# Minibinder variants against a bacterial GLPGLI family protein

Target, a GLPGLI family protein: MNRLISYLLLSMICLATGLAREPVIDAEPSLLEVHYIRTQITDTTRRSEHFLKDPVMLRVGKTKSLFCGSKRLLVDSLRAVNPDLEFALYRQTMDNNRQNGTHNLPSGYYGSYIYKNYPEGKVTEKCHFDMEQRQYEEEWEKPRWEISDSSKNILGYECFKATTEFRGRHWTAWFAPEIPLSDGPWKLCGLPGVILEAYDSYRDYSFTATAILQEGLSEVGFMTYDERKGVMKSSRDKFFNSWWRFKNSNFSAKMNAMYGNPANRGNVSDNKAPLYDAEETDYPHDL

Starting binder: MRFRPLTEADEKRVREYFEGLEVDLPDPELLRRLAERVIEILRRLVSGEIDLEEAEDEIDEVVAVFRFNPQLARPLQLGMLDVIDRLIEEE

Predicted complex (target, then binder):
Amino acid sequence: MNRLISYLLLSMICLATGLAREPVIDAEPSLLEVHYIRTQITDTTRRSEHFLKDPVMLRVGKTKSLFCGSKRLLVDSLRAVNPDLEFALYRQTMDNNRQNGTHNLPSGYYGSYIYKNYPEGKVTEKCHFDMEQRQYEEEWEKPRWEISDSSKNILGYECFKATTEFRGRHWTAWFAPEIPLSDGPWKLCGLPGVILEAYDSYRDYSFTATAILQEGLSEVGFMTYDERKGVMKSSRDKFFNSWWRFKNSNFSAKMNAMYGNPANRGNVSDNKAPLYDAEETDYPHDL
Amino acid sequence: MRFRPLTEADEKRVREYFEGLEVDLPDPELLRRLAERVIEILRRLVSGEIDLEEAEDEIDEVVAVFRFNPQLARPLQLGMLDVIDRLIEEE
Repeated sequence: MNRLISYLLLSMICLATGLAREPVIDAEPSLLEVHYIRTQITDTTRRSEHFLKDPVMLRVGKTKSLFCGSKRLLVDSLRAVNPDLEFALYRQTMDNNRQNGTHNLPSGYYGSYIYKNYPEGKVTEKCHFDMEQRQYEEEWEKPRWEISDSSKNILGYECFKATTEFRGRHWTAWFAPEIPLSDGPWKLCGLPGVILEAYDSYRDYSFTATAILQEGLSEVGFMTYDERKGVMKSSRDKFFNSWWRFKNSNFSAKMNAMYGNPANRGNVSDNKAPLYDAEETDYPHDL
Repeated sequence: MRFRPLTEADEKRVREYFEGLEVDLPDPELLRRLAERVIEILRRLVSGEIDLEEAEDEIDEVVAVFRFNPQLARPLQLGMLDVIDRLIEEE
């Protein structure tokens, strides 16, 4: 309890101070901030037992929007202004995991920063994986929706159902016309109201809104965290192919077979091939 | 680019990044050896034997032992970049 409270208080203090040294460019006022829980299935052969839940957020500005992991943003901003404190948070999390048999990451599990309409007319995604800060830009493709007359209440808003085939998955979204901003989690957008719930047909990915903020908002800006060694820019297809190959690699087992304790060979941390794909699947998996 | 000499505090910080993880590894001395390898890389950097890009690449190879364990690899990589930044002399 006290350790969790300390994490939350520290997080709130760092975010609230808005220190001027944050590496953020092209900042603009926010019109809306929506918080979601992202649920990801990590083993599609054992869905009920292998899932991750992570807080994520959408910030809608005047010209662009940002979608990112809430824990990732917290840790990245903390590291930018106080790396000693960020390291202390890391160590405390690892100690808690060992004590409690948990596998929490301080920065969470969703590592992407996704910008809609930045640059204008484009989508930019940044993600640190396989030890590199990686980025691509693509032309902004909006889903084509079929809106139905089904409705339900989410957080006090009447929401309507829409479906689309987008980026290799069939998506269902529930959007709130009372909040007339055509945006949503991940790359979902293009409905006459903000998306408050979305999921694909297999429920490998789900986004469920938990809070909607319209006042006291942080600005929407392009984050330049972890770019000291540069950014590996590529096409979208290369970015996702690299991600897929990284997920299929069993590097730890190879290193242990070459350099590790012989008694533990074959029993090294099980880095199985990925049993899941990304939110989008329409990229080359064999480049 | 110029670097200040390594101090005992710098070396302690590197060791704390690695040894402070306190994870169950097949080789219990692995974290200590990796920390000492990084410290040696940093000594070569500040002495001018290698440049910044070379030091960062060598440190990435050390950290790559944990490539598929993001709870270890990412904070180690970013932590070592922070240590290097502290060595750069301000003008």

All structures and outcomes here are a model's predictions, plausible but untested by experiment.

## Step 1: position 21

The binder takes alanine in place of Leu21, a helix 1 residue that grazes the target's Tyr90, Met94 and Arg98. The calculation strongly favors this variant, which becomes the running best.

Ala21 only brushes target Tyr90, but binder Tyr17 gains a hydrogen bond to target Glu86, and binder Val23 settles against target Met94 and His103. The smaller side chain probably lets its neighbors seat better.

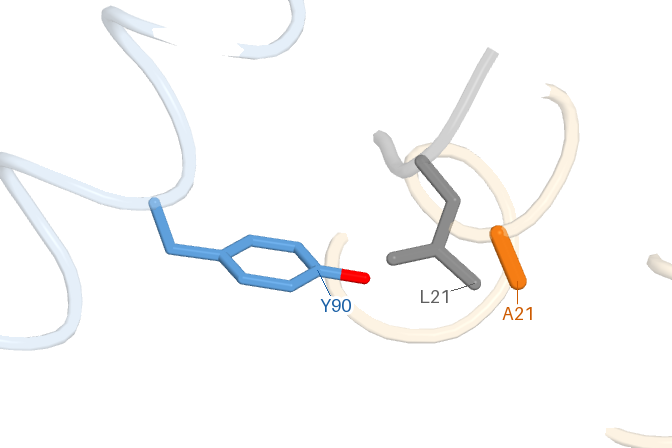
Alanine (orange) in place of Leu21 (gray, overlaid on the new pose), with target Tyr90 in blue. The close-ups each come from a single predicted structure, whose polar contacts are dashed; the text follows the consensus of the predictions, so the two can differ.

## Step 2: positions 23, 34 and 73

This step puts serine in place of Val23, phenylalanine in place of Leu34 and valine in place of Ala73. Val23 lies against target Met94, His103 and Leu105, Leu34 meets target Tyr259, and Ala73 skims target Met131. Binding is predicted to weaken greatly.

Val73 rests on Met131, but Ser23 makes only glancing contacts and Phe34 has no lasting partner. Lost nonpolar packing likely outweighs the gain, though no single mutation can be blamed.

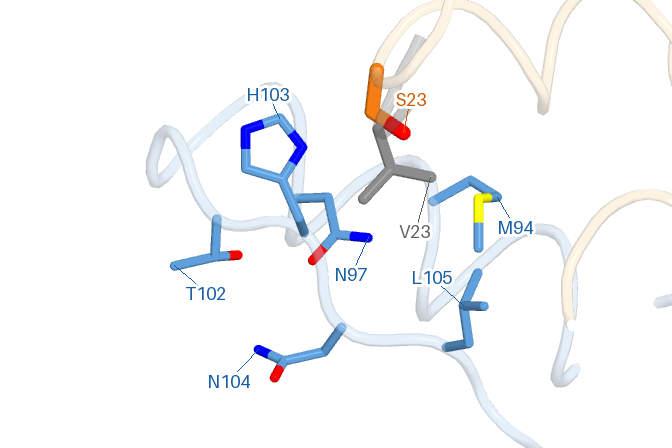
Serine in place of Val23, with target Met94, His103 and Leu105.

## Step 3: position 71

Helix 4 receives asparagine in place of Gln71, which hydrogen-bonds to target Arg72, makes a backbone hydrogen bond with target Ser107 and lies along target Gly108 and Tyr109. The mutation is strongly disfavored by the calculation.

Asn71 touches only target Leu105, and the binder shifts, losing contacts elsewhere. One methylene shorter, the amide may be unable to reach its former partners.

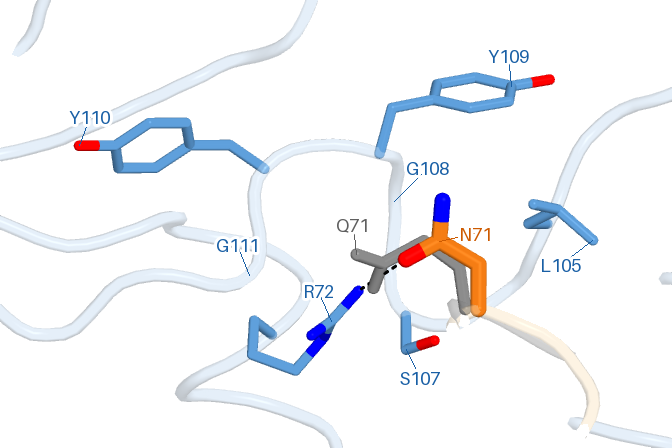
Asparagine in place of Gln71, with target Arg72, Leu105, Ser107 and Tyr109.

## Step 4: positions 24, 68 and 81

The mutations are phenylalanine in place of Asp24, aspartate in place of Phe68 and tyrosine in place of Leu81. Asp24 has no stable contact, loop residue Phe68 leans on target Phe246, Ser249 and Phe251, and Leu81 meets target Arg228 and Lys229. The set is predicted to strengthen binding, and all three enter the running best.

Phe24 covers target Met94, His103 and Leu105, Asp68 hydrogen-bonds to target Ser249 and Ser252, and Tyr81 stays against Arg228. A ring plausibly suits that largely nonpolar patch, as a carboxylate suits serine hydroxyls, but their contributions cannot be separated.

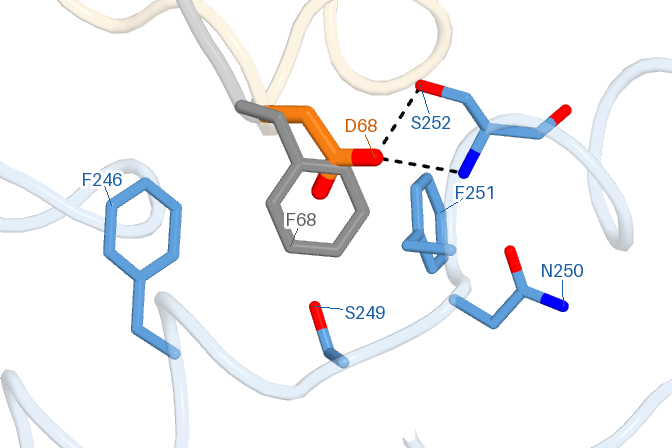
Aspartate in place of Phe68, with target Phe246, Ser249, Phe251 and Ser252.

## Step 5: position 57

Helix 3 carries histidine in place of Asp57, a salt-bridge partner of target Lys229. Predicted binding is essentially unchanged, and the running best stands.

His57 hardly reaches the lysine, which now hydrogen-bonds to binder Tyr81. That bond may offset the lost ion pair.

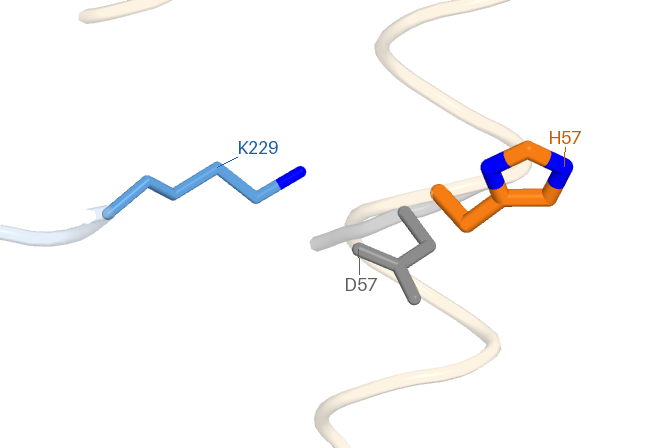
Histidine in place of Asp57, with target Lys229.

## Step 6: positions 17, 71 and 78

This variant has lysine in place of Tyr17, glutamate in place of Gln71 and proline in place of Leu78. On the target, the tyrosine contacts Glu86, Phe87 and Tyr90, the glutamine Leu105 and Tyr109, and the leucine Arg79 and Asp226. The calculation disfavors the combination.

Lys17 forms a salt bridge with Glu86 and Glu71 keeps its packing, but Pro78 loses Asp226, and binder Arg74 loses both its salt bridges. Proline lacks a backbone NH and may distort helix 4, although it is not tested alone.

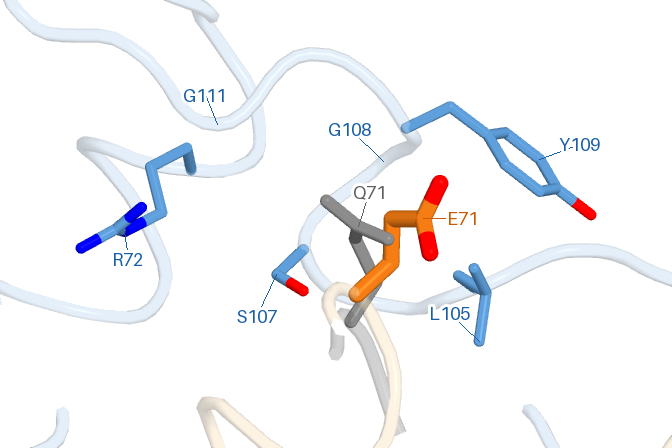
Glutamate in place of Gln71, with target Leu105, Ser107 and Tyr109.

## Step 7: positions 17 and 74

Valine in place of Tyr17 accompanies tyrosine in place of Arg74. Tyr17 contacts target Glu86, Phe87 and Tyr90, while Arg74 pairs with target Asp76 and Asp226 and rests on target His128, near the target's like-charged Arg72. Much weaker binding is predicted.

The model cannot place this binder reliably, so contacts offer no explanation. Losing one ring, or having to accommodate another, could be responsible.

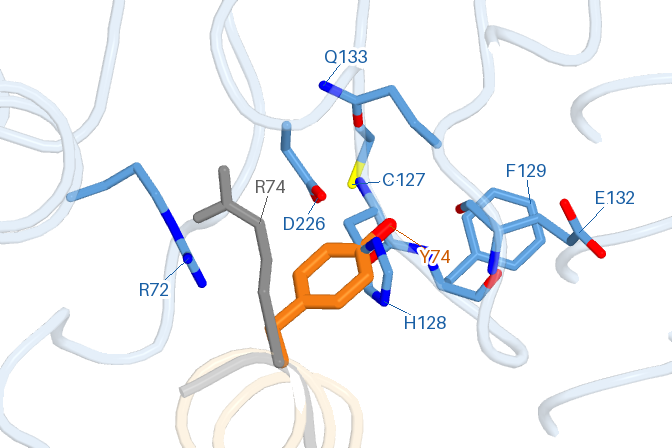
Tyrosine in place of Arg74, overlaid on the earlier pose, with target Arg72, His128 and Asp226.

## Step 8: position 86

Near the end of helix 4 comes tyrosine in place of Arg86, which forms a salt bridge with target Asp84. The calculation has no real preference, so arginine stays.

Tyr86 hydrogen-bonds to the same aspartate, and binder Asp82 pairs with target Arg79, apparently an even exchange.

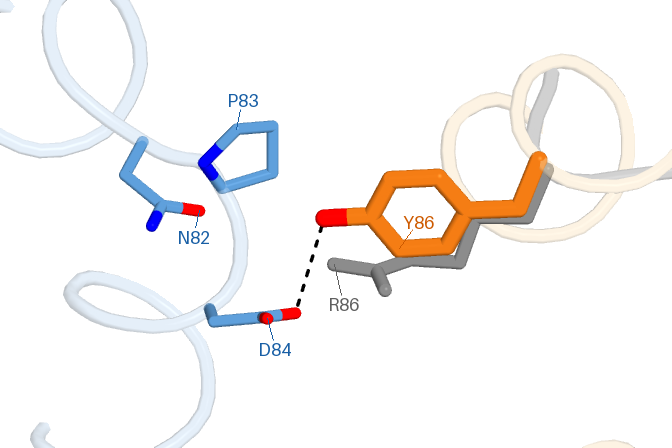
Tyrosine in place of Arg86, with target Asn82, Pro83 and Asp84.

## Step 9: position 13

Helix 1 takes asparagine in place of Arg13, which also pairs with target Asp84 and lies against target Phe87. This is predicted to weaken binding.

Asn13 keeps the Phe87 contact but loses the salt bridge, and binder Glu16 comes off Phe87. Arginine's reach and charge probably both help here.

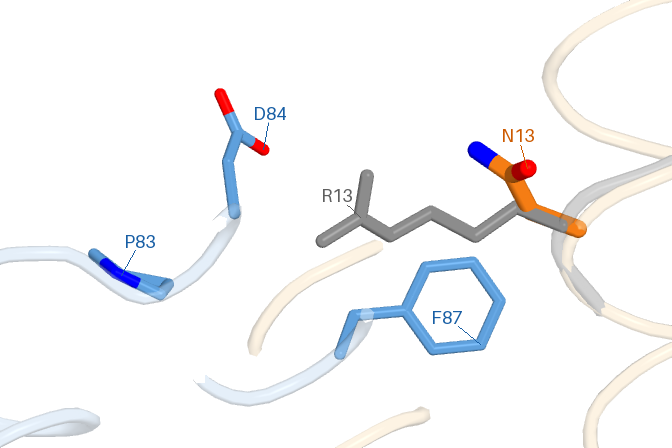
Asparagine in place of Arg13, with target Pro83, Asp84 and Phe87.

## Step 10: positions 60, 65 and 67

The step combines lysine in place of Asp60, asparagine in place of Val65 and lysine in place of Arg67. Asp60 pairs with target Lys229, Val65 touches target Met255, and Arg67 contacts target Asp130, Met131 and Phe251. Computed binding hardly moves, and none is kept.

Lys60 finds a new salt bridge with target Glu132, Asn65 still touches Met255, and Lys67 preserves the ion pair with Asp130. Comparable interactions seem to replace those lost.

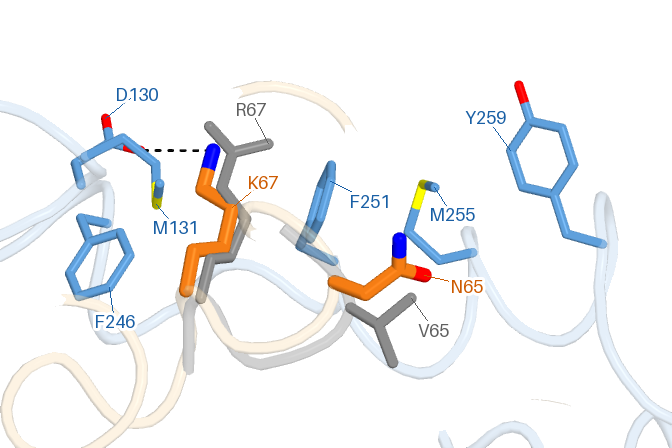
Lysine in place of Arg67 and asparagine in place of Val65, with target Asp130, Met131, Phe251 and Met255.

## Step 11: position 86

Glutamate in place of Arg86 reverses the charge facing target Asp84. The mutation is neither favored nor disfavored by the calculation and is not carried forward.

Glu86 has no persistent contact, while binder Asp82 again pairs with target Arg79. The salt bridge from position 86 appears dispensable.

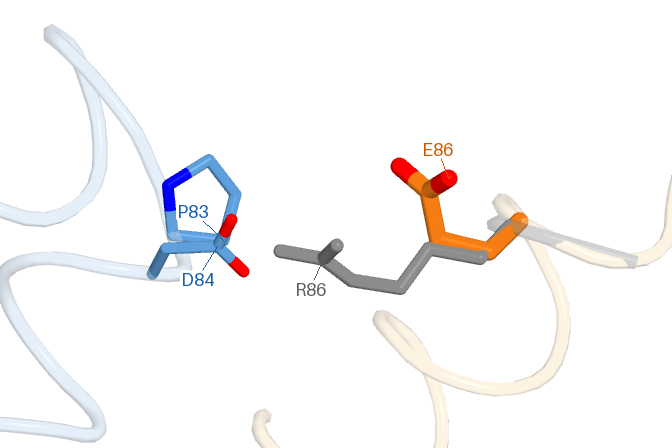
Glutamate in place of Arg86, with target Pro83 and Asp84.

## Step 12: positions 17, 64 and 68

Here the binder has phenylalanine in place of Tyr17, glutamate in place of Ala64 and threonine in place of Asp68. Tyr17 hydrogen-bonds to target Glu86, Ala64 sits against target Phe251, and Asp68 bonds to target Ser249 and Ser252. The calculation heavily disfavors the trio.

No dependable binding arrangement emerges, leaving the cause open. Candidates include lost hydrogen bonds and a charge pushed against Phe251.

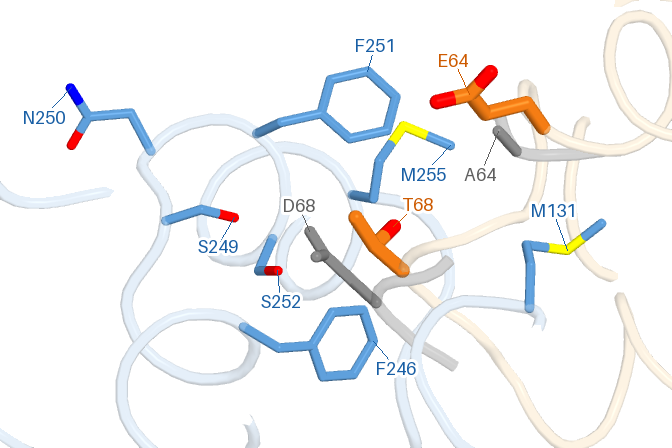
Threonine in place of Asp68 and glutamate in place of Ala64, with target Met131, Ser249, Phe251 and Ser252.

## Step 13: positions 70 and 82

Helix 4 gets alanine in place of Pro70, which touches target Phe129 and Phe246, and serine in place of Asp82, which touches target Pro83. The prediction is about level, and the running best is retained.

Ala70 loses steady contact and Ser82 only grazes Pro83, while binder Asp60 gains packing against target Met131. The original contacts probably contribute little.

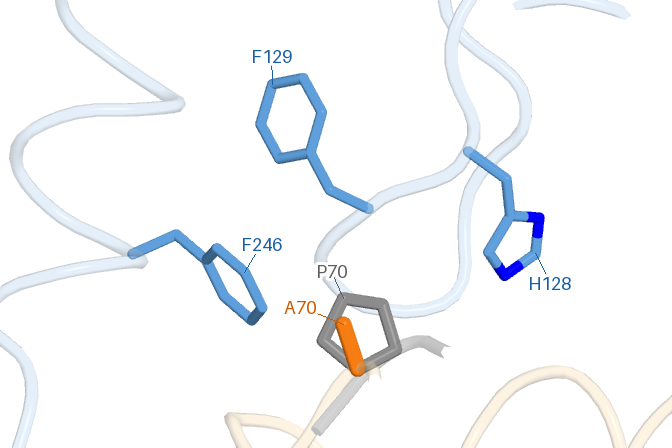
Alanine in place of Pro70, with target His128, Phe129 and Phe246.

## Step 14: position 74

The sole mutation is leucine in place of Arg74, the partner of target Asp76, His128 and Asp226. No appreciable change in binding is predicted, so arginine remains.

Leu74 gives up both salt bridges but still lies against His128 and Asp226. Relief from repulsion by target Arg72 may balance the loss. This also suggests that those bridges alone do not explain steps 6 and 7.

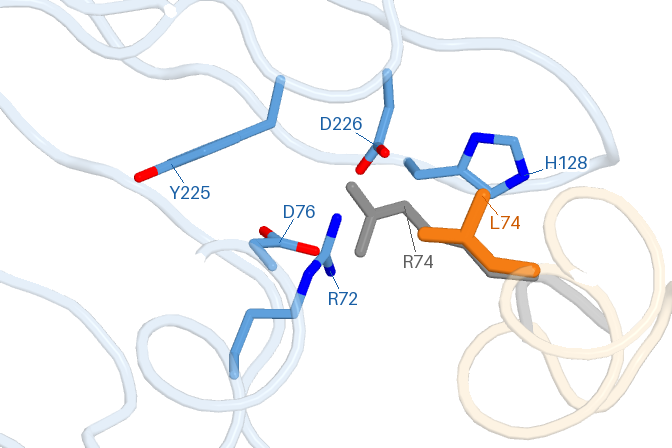
Leucine in place of Arg74, with target Arg72, Asp76, His128 and Asp226.

## Step 15: positions 75 and 78

Methionine in place of Pro75 comes with tyrosine in place of Leu78. Pro75 skims target Glu86, and Leu78 rests on target Arg79 and Asp226. Favored by the calculation, the pair joins the running best.

Met75 reaches target Pro106. Tyr78 keeps leucine's partners, adds target Arg228 and hydrogen-bonds to the backbone of Asp226. The larger side chains likely fill the interface better, and removing proline may steady helix 4, but neither mutation is tested alone.

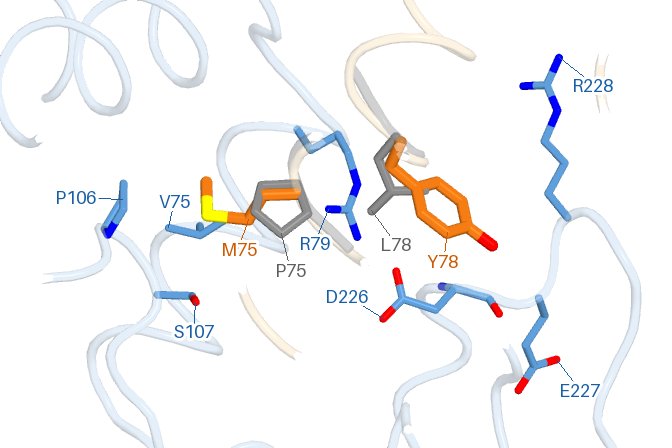
Tyrosine in place of Leu78 and methionine in place of Pro75, with target Arg79, Pro106, Asp226 and Arg228.

## The resulting design

The best design overall comes from step 15 and is strongly favored over the start by the calculation. It carries Ala21, Phe24, Asp68, Met75, Tyr78 and Tyr81.

Final binder: MRFRPLTEADEKRVREYFEGAEVFLPDPELLRRLAERVIEILRRLVSGEIDLEEAEDEIDEVVAVFRDNPQLARMLQYGMYDVIDRLIEEE

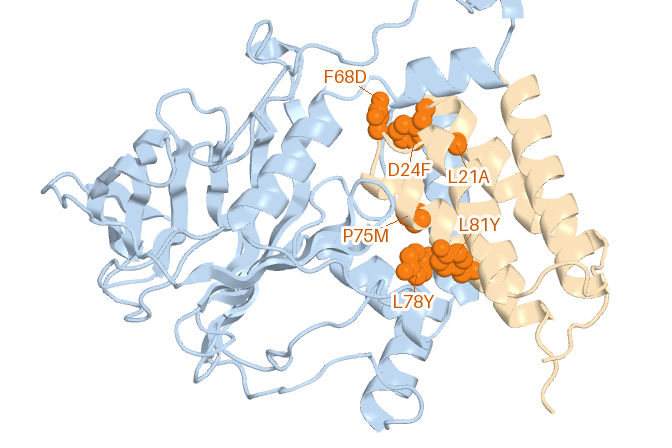
The final complex, with the target pale blue, the binder pale orange and side chains that differ from the start as orange spheres.

## What this target wants

On binder helix 1, the predictions favor a small residue at 21 and a long, positive one at 13, facing target Asp84. On helix 4, they prefer glutamine to asparagine at 71, beside target Tyr109. Single mutations support all three preferences.

Grouped mutations favor an aromatic ring at 24 against target Met94, His103 and Leu105, and a hydrogen-bond acceptor at 68 near target Ser252. They also favor methionine at 75 against target Pro106, and tyrosines at 78 and 81 along target Arg228.

Binder positions 57, 60, 65, 67, 70, 82 and 86 tolerate the substitutions tried, and 74 accepts leucine. The predictions argue against leucine at 21 and against shortening 13 or 71. More tentatively, since these changes appear only in groups, they discourage replacing Tyr17 or introducing Ser23, Phe34, Glu64, Thr68, Tyr74 or Pro78.